# Designing a minibinder against a rubrerythrin domain

The target is a rubrerythrin diiron-binding domain-containing protein from a Clostridiales bacterium.

Target sequence: MVDKTKLTSAQAVYVAARMEQRAVNLYERAQMVFALGEMKPVIEGLLHEERAHLDTFQRLQKMEGQVAPDDAQILDAEAENVPFTGGLMGAVREGAFDSILSLLIYAADEEERAMAFYRAQAQTAQGDTRETFLLIARQEQRHLERLQQQISQLQEDMNA

Starting binder sequence: NLNFDNLDSDAKRKLMEAMYEVGEKEGRDSPKFKTYFRIFDVLSAYEEGRITAEEAKKKIRELL

Predicted structure:
């Protein structure tokens, strides 16, 4: 049973792991598309951190227990309504890989949505799961700030 | 050698390594590079829970 207004801890961690997998896939694809560009180190750094987030939530999934298969299907089908909606192919269709600037803008928006989700889930979470949501939300805030700085620098360089 | 029987992170890593090699040797516009890129996107969809393992394997077979 899925109550979209109040996820269980196991359901919230399941969605978080899916979101982080999508973030990993985004930056892996970006690494391939922009392999020869000047932003390669930035993409690699973001990828490294999102892989760490994915590992963290996968460990929490083992501790929180499995989501029932029917509930997992509902949560996966509702991916259109959570951060990183549409997955990797959604990002492709939105033009996220058309330029490095498009990627950074897309990534910043998705990082902001992820941060908001983790903060919301922390309001009802307890113990280690709550602390993890809060910690990762702070890390997503730093990612957003870094992306915003890179966007500003790139736009300034294009206008110079 | 690429093997997609298990659709795991090892398979995806080897694919990415093959893509870099093909891009270097044949160019990033080559049909082989584009095919590998499509397989990468299929694996990503599977990892995201958007398609099943059976659907992913079927799509990969059709691409190869």
């Amino acid at each position: 049973m899925v109550d979209k207004t109040k996820l269980t801890s196991a359901q919230a961690v399941y969605v978080a792991a899916r979101m982080e997998q999508r973030a990993v896939n985004l930056y892996e694809r970006a690494q391939m598309v922009f392999a020869l560009g000047e932003m390669k180190p930035v993409i690699e750094g973001l990828l490294h951190e999102e892989r760490a987030h994915l590992d963290t939530f996968q460990r929490l999934q083992k501790m929180e227990g499995q989501v029932a298969p029917d509930d997992a299907q509902i949560l996966d089908a509702e991916a259109e309504n959570v951060p990183f909606t549409g997955g990797l192919m959604g990002a492709v269709r939105e033009g996220a890989f058309d330029s490095i600037l498009s990627l950074l803008i897309y990534a910043a928006d998705e990082e902001e949505r992820a941060m908001a989700f983790y903060r919301a889930q922390a309001q009802t979470a307890q113990g280690d799961t709550r602390e993890t949501f809060l910690l990762i939300a702070r890390q997503e805030q730093r990612h957003l700030e870094r992306l915003q700085q890179q966007i500003s620098q790139l736009q300034e360089d294009m206008n110079a | 050698n690429l093997n997609f029987d298990n659709l795991d992170s090892d398979a995806k890593r080897k694919l990415m390594e093959a893509m870099y090699e093909v891009g270097e040797k044949e160019g990033r516009d080559s049909p082989k590079f584009k095919t590998y890129f499509r397989i990468f996107d299929v694996l990503s969809a599977y990892e995201e829970g958007r398609i099943t393992a059976e659907e992913a394997k079927k799509k990969i077979r059709e691409l190869l």

All structures and binding outcomes here are computed, not measured.

Step 1. The first replacement is E47Q, in the binder's second helix. E47 makes a backbone hydrogen bond with target R18, rests against and hydrogen-bonds to target Q21, and lies near the negative charge of target E28. Carrying E47Q, the binder is predicted to be stronger than the starting design, and it becomes the current lead. Q47 keeps the contacts with R18 and Q21, although binder M16 slips off target M32. Glutamine has nearly the shape of glutamate without the charge, so the gain probably comes from relieving repulsion with E28.

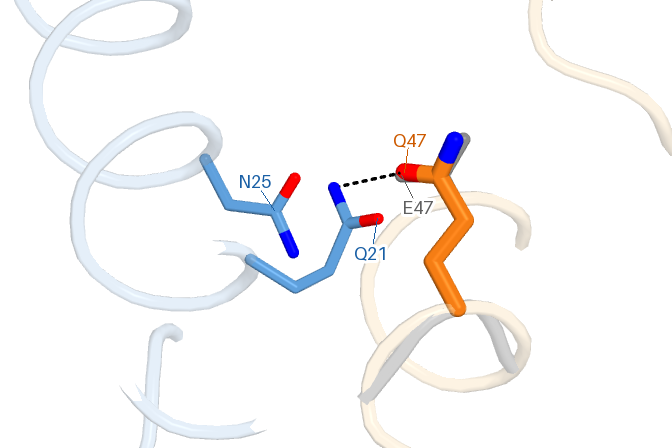
E47Q beside target Q21 and N25, with the old side chain in gray, the new one in orange and target residues in blue. Each close-up shows one of several predicted models, with close polar atoms joined by dashes; some don't hold up in repeat predictions, and the text doesn't count them.

Step 2. Q47T puts a shorter, branched side chain in place of the glutamine that touches target R18 and Q21. Modelled in complex with the target, this variant appears to bind more weakly, so Q47 stays. T47 still leans on Q21, but trades the hydrogen bonds with R18 and Q21 for one with target N25. Binder K12 and M16 gain packing, while binder D41 and R50 lose theirs against target M89 and G86. Threonine may be too short for this spot, and it is also less at home in a helix.

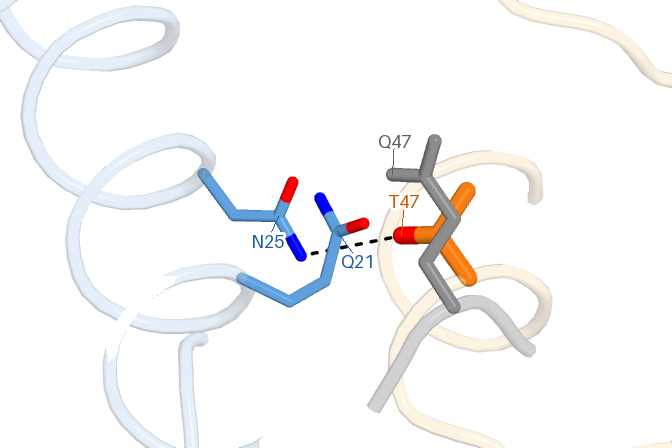
Q47T with target Q21 and N25.

Step 3. F40T replaces a ring in the binder's second helix that lies against target E28 and R29. The modelled binder is likely far looser than the current lead, and the replacement is dropped. T40 finds no lasting contact, the binder shifts on the target, and binder S44 loses its backbone hydrogen bond with target N25. Although E28 and R29 have charged tips, their stems offer a greasy surface, which a small threonine probably cannot cover.

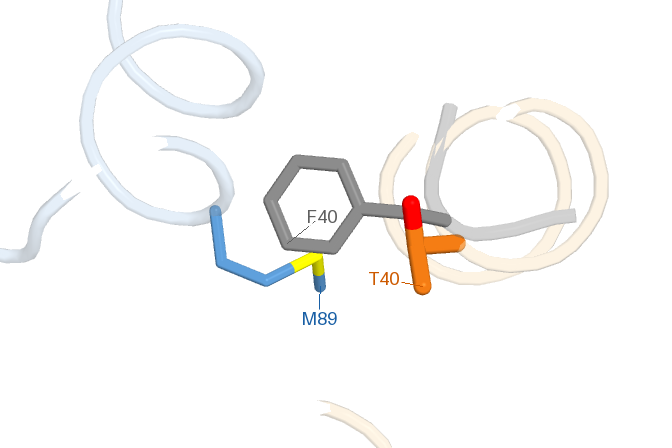
F40T with target M89, the earlier binder overlaid on the variant's pose.

Step 4. F40N tries a polar amide in place of the same ring over target E28 and R29. The variant's predicted binding falls far short of the current lead's, and F40 stays. The model cannot place this binder reliably, so there are no new contacts to read. Together with threonine, the result suggests that a short polar side chain is no substitute for hydrophobic bulk here.

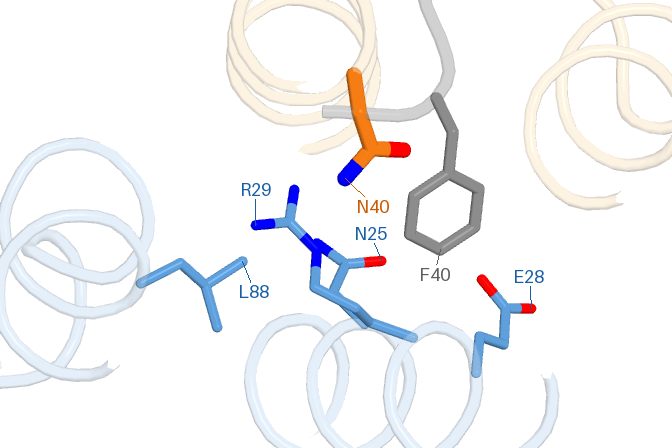
F40N with target N25, E28, R29 and L88.

Step 5. Y20F and Q47F come together. Y20, in the binder's first helix, rests on target M32, while Q47 touches target R18 and Q21. For this pair, the model expects binding to fall sharply, and neither is kept. No dependable pose emerges. Each replacement removes a hydrogen-bonding group and leaves a purely hydrophobic ring, but this step cannot say which does the damage.

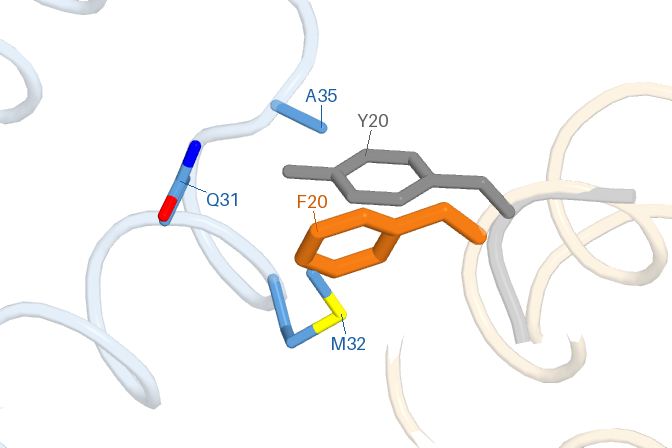
Y20F with target Q31, M32 and A35, the variant overlaid on the earlier design's pose.

Step 6. Q47M and E48L change neighbours near the end of the binder's second helix. Q47 contacts target R18 and Q21, while E48 sits against target R22 and G87 and hydrogen-bonds to target N25 and the backbone of L88. Under these replacements, predicted affinity goes down steeply, and the current lead stands. M47 keeps only its packing on Q21. L48 touches Q21 and R22 and makes a backbone hydrogen bond with R18, but the bonds to N25 and L88 are gone. Elsewhere, binder R13 ends up against the like-charged target R51. The lost polar contacts are a plausible cause, though the blame cannot be divided between the replacements.

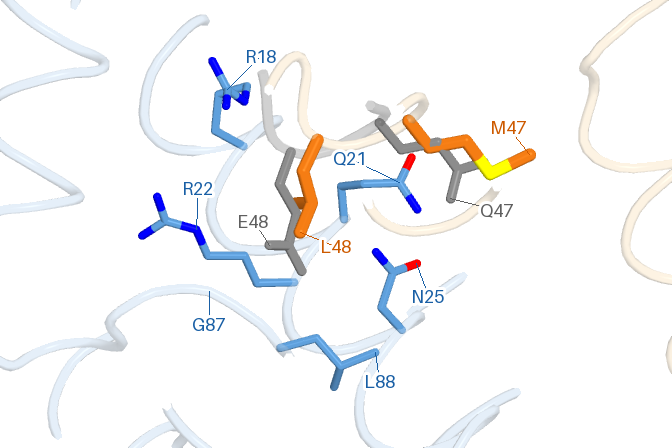
Q47M and E48L with target R18, Q21, R22, N25, G87 and L88.

Step 7. Y20R is paired with S44T. Binder Y20 lies on target M32, and binder S44 nestles against target N25, with which it makes a backbone hydrogen bond. Carrying both, the binder is predicted to be about as strong as the current lead, so neither is adopted here. R20 stays on M32 and adds a hydrogen bond to target Q31, and T44 touches target N25 and L88. However, the hydrogen bonds from binder positions 44 and 48 to N25 disappear, as do those from binder Q47 to target R18 and Q21. Gains and losses may be cancelling.

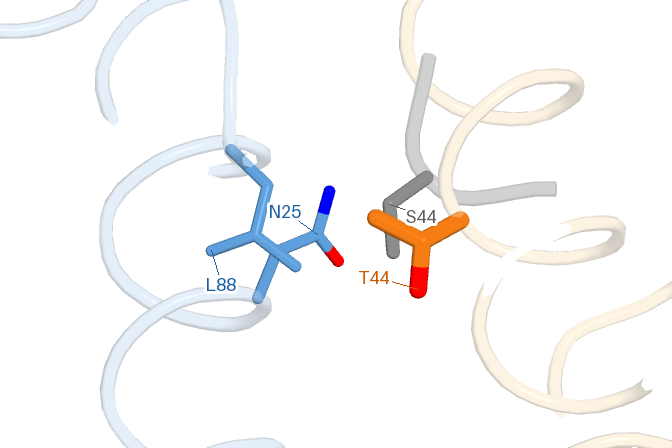
S44T with target N25 and L88.

Step 8. Y20R now comes with A11T, also in the binder's first helix. A11 has no regular contact with the target, and Y20 rests on target M32. In the modelled complex this variant appears to be a stronger binder, and it becomes the current lead with both replacements. T11 stays clear of the target, and R20 lies on M32 much as tyrosine did, without the bond to target Q31 seen in step 7. The contacts do not explain the gain, and neither replacement can be credited alone.

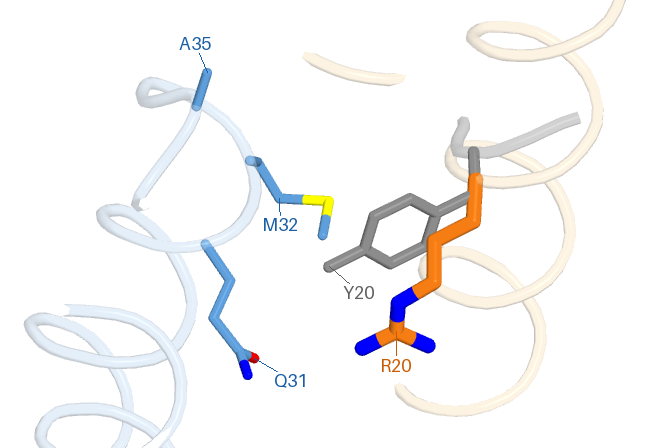
Y20R with target Q31, M32 and A35.

Step 9. R28Y is combined with Q47E. Binder R28, in the loop between the helices, hydrogen-bonds to the backbone of target M32 and F34, and binder Q47 touches target R18 and Q21. The prediction is a much looser binder than the current lead, so both are discarded. The model settles on no trustworthy pose. Q47E undoes the favourable change of step 1, and tyrosine probably cannot reproduce arginine's grip on backbone carbonyls. Since the starting design docks with E47, the loss of R28 is a reasonable suspect, but it is not tested alone.

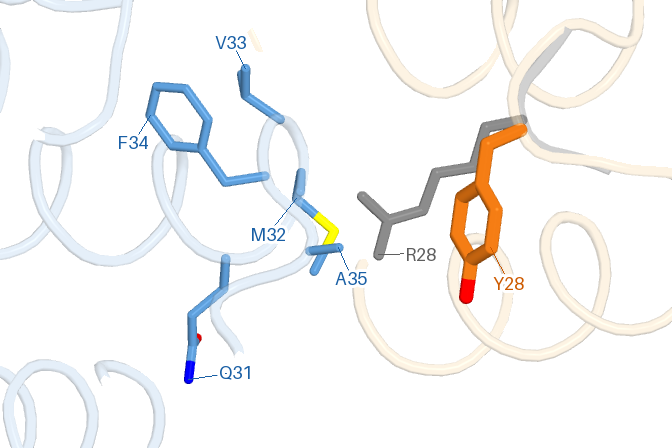
R28Y with target Q31, M32, V33, F34 and A35, the variant overlaid on the earlier design's pose.

Step 10. F37L changes a residue in the binder's second helix that lies against target R29, M32 and V33. The variant's predicted binding outperforms the current lead's, and it takes over as lead. L37 keeps R29 and V33 but lets go of M32. Meanwhile binder R28 gains packing on target V33, and binder F40 reaches target L88. The smaller hydrophobic side chain may let its neighbours settle more snugly.

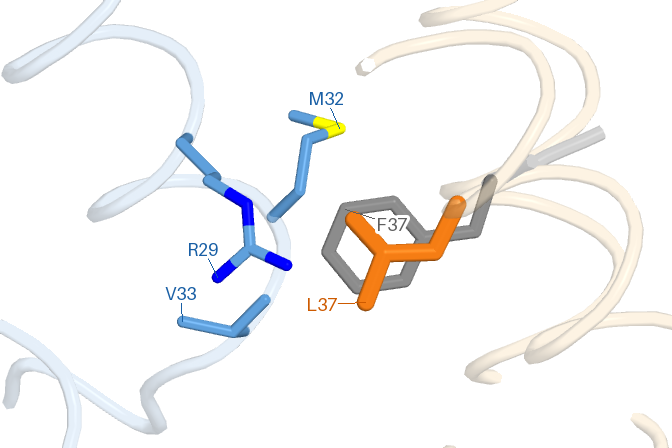
F37L with target R29, M32 and V33.

Step 11. F33M replaces a ring early in the binder's second helix, which in the current lead touches target M32. For F33M, the model expects binding to hold, and F33 is retained. M33 has no persistent contact with the target, and binder R28 moves its packing from target V33 to F34. The ring's contact seems dispensable, perhaps because binder M16, M19 and R20 also cover M32.

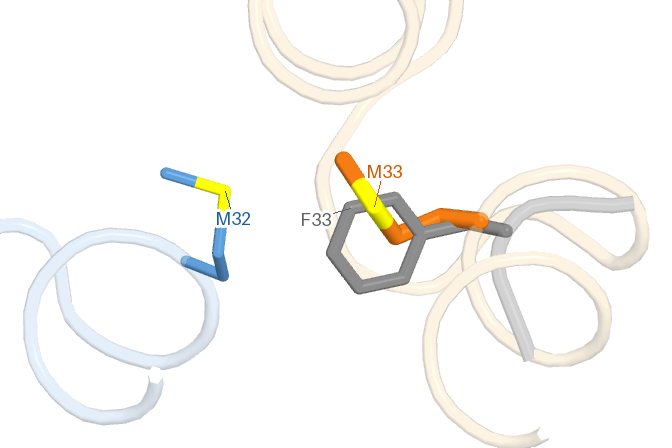
F33M with target M32.

Step 12. R50K alters the loop after the binder's second helix. R50 forms a salt bridge with target E80, lies against target G86 and sits near the like-charged target R22. Under R50K, computed affinity holds steady, and the current lead is unchanged. K50 remains near R22 and exchanges the E80 and G86 contacts for a hydrogen bond to the backbone of target T85. The salt bridge therefore looks replaceable.

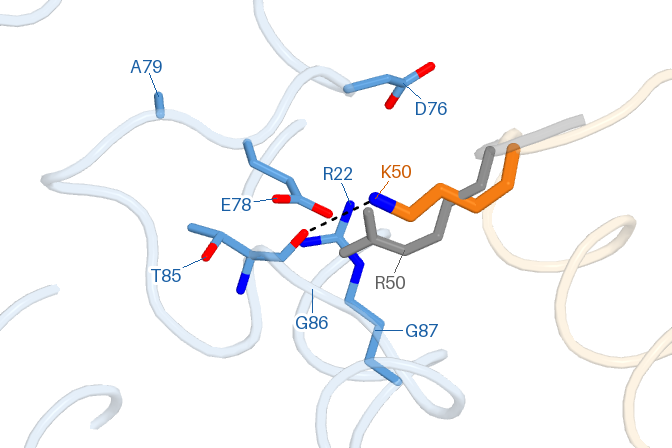
R50K with target R22, D76, E78, A79, T85, G86 and G87.

Step 13. R20F puts a ring where the binder's arginine lies on target M32. Carrying R20F, the binder is predicted to be far weaker than the current lead, and R20 stays. The model gives no reliable placement. Tyrosine and arginine both allow docking, and each has a polar tip on a body that can pack, so the tip may be what phenylalanine lacks. That would also fit step 5, but with no consistent hydrogen bond from this position, the explanation is tentative.

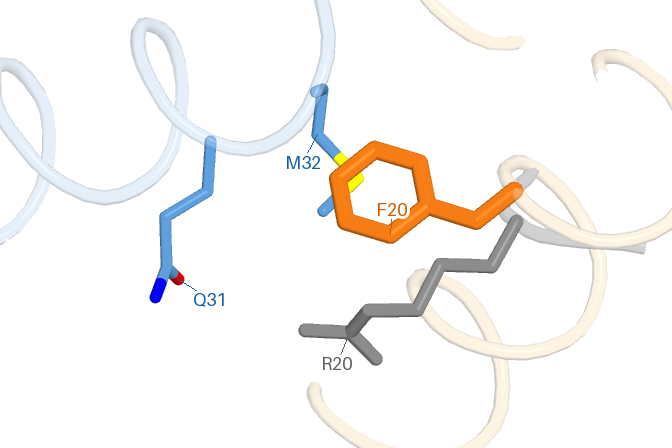
R20F with target Q31 and M32, the variant overlaid on the earlier design's pose.

Step 14. F40M replaces the binder ring that now spans target E28, R29 and L88. Modelled with the target, the variant seems no different as a binder, and F40 is kept. M40 lies against target E28 and M32 instead. Set beside threonine and asparagine, this suggests that the position needs a large hydrophobic side chain, which does not have to be aromatic.

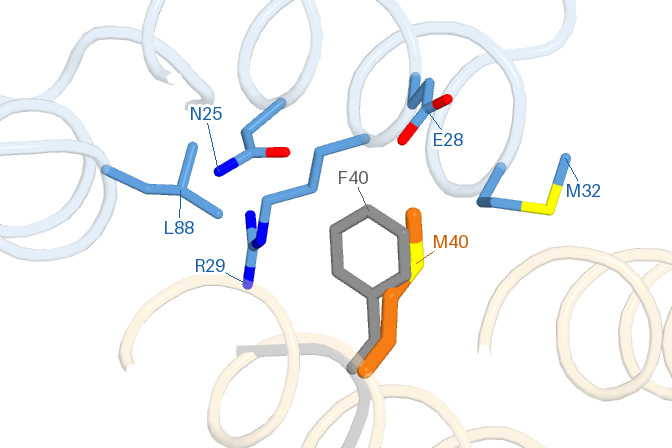
F40M with target N25, E28, R29, M32 and L88.

Step 15. S44D introduces an acid where the binder's serine touches target N25 and L88 and makes a backbone hydrogen bond with N25. The modelled binder is likely much looser than the current lead, and S44 remains. D44 still touches both residues, but loses that bond and brings a negative charge close to target E28. Binder F40 also comes away from L88, and binder E48 loses its backbone hydrogen bond with target R18. Repulsion from E28 is the likely cause, echoing step 1 and fitting the tolerance of neutral threonine in step 7.

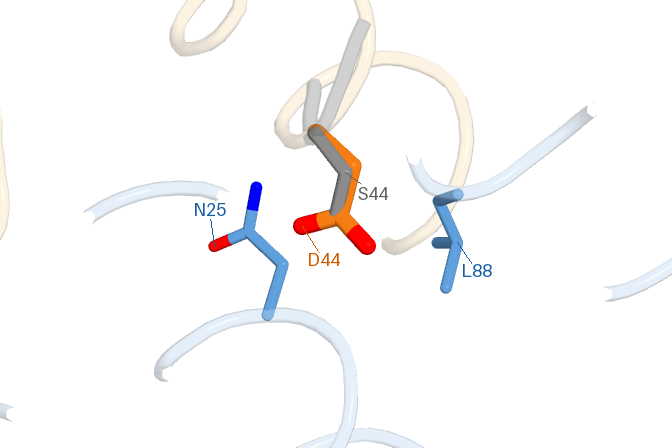
S44D with target N25 and L88.

Step 16. R50F removes the charge from the binder residue that pairs with target E80, touches target G86 and lies near target R22. The variant's predicted binding parallels the current lead's, so R50 stays. F50 lies against target R22, G86 and G87, while binder S44 loses its backbone hydrogen bond with target N25. New packing and relief from the repulsion with R22 may offset the lost salt bridge.

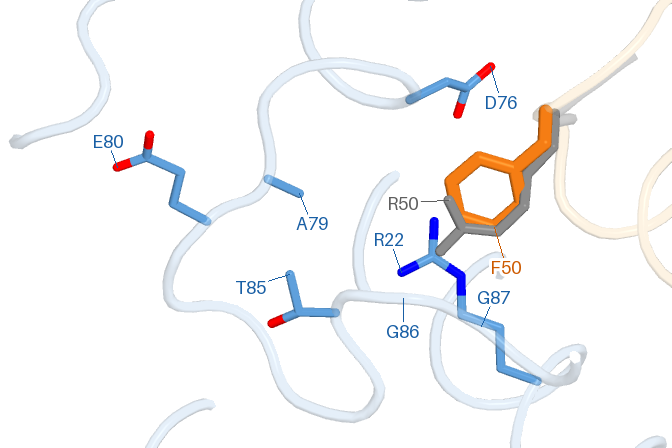
R50F with target R22, D76, A79, E80, T85, G86 and G87.

The best design overall comes from step 10 and carries A11T, Y20R, F37L and E47Q. Its interface is modelled with confidence, and it is predicted to bind far better than the starting design.

Final binder sequence: NLNFDNLDSDTKRKLMEAMREVGEKEGRDSPKFKTYLRIFDVLSAYQEGRITAEEAKKKIRELL

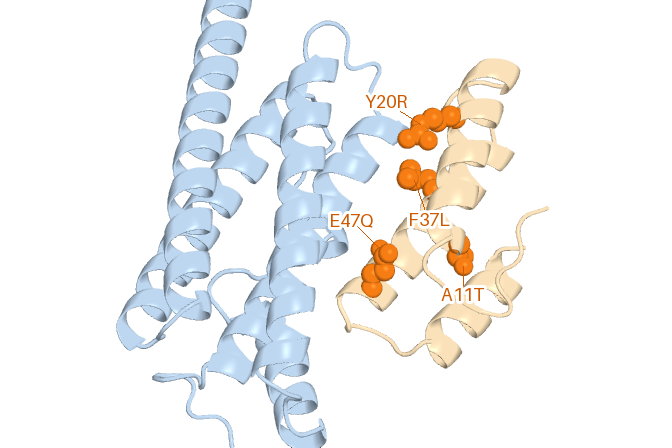
The final complex, with the target in pale blue, the binder in pale orange and the side chains that differ from the start as orange spheres.

The predictions favor a binder that covers the target helix running from R18 to V33 and reaches across to G86 through M89. At the centre, binder position 40 needs a large hydrophobic side chain, phenylalanine or methionine, against target E28 and its neighbours. Leucine is preferred to phenylalanine at binder position 37, beside target R29 and V33. Over target M32, binder position 20 accepts arginine or tyrosine, both of which combine packing with a polar tip.

Near target N25 and E28, the predictions favor neutral polar residues: a small one such as serine at binder position 44, and glutamine at 47. Binder R28 and E48 hydrogen-bond to the target's backbone and look worth keeping, although each is replaced only alongside another residue. Binder K12 and D41 form salt bridges with target E28 and R29 respectively, but their importance is untested. Binder positions 33 and 50 tolerate the alternatives tried. The choices to avoid, by these predictions, are acids at binder positions 44 and 47, threonine at 47, short polar residues at 40, phenylalanine at 20, and making 47 and 48 hydrophobic together.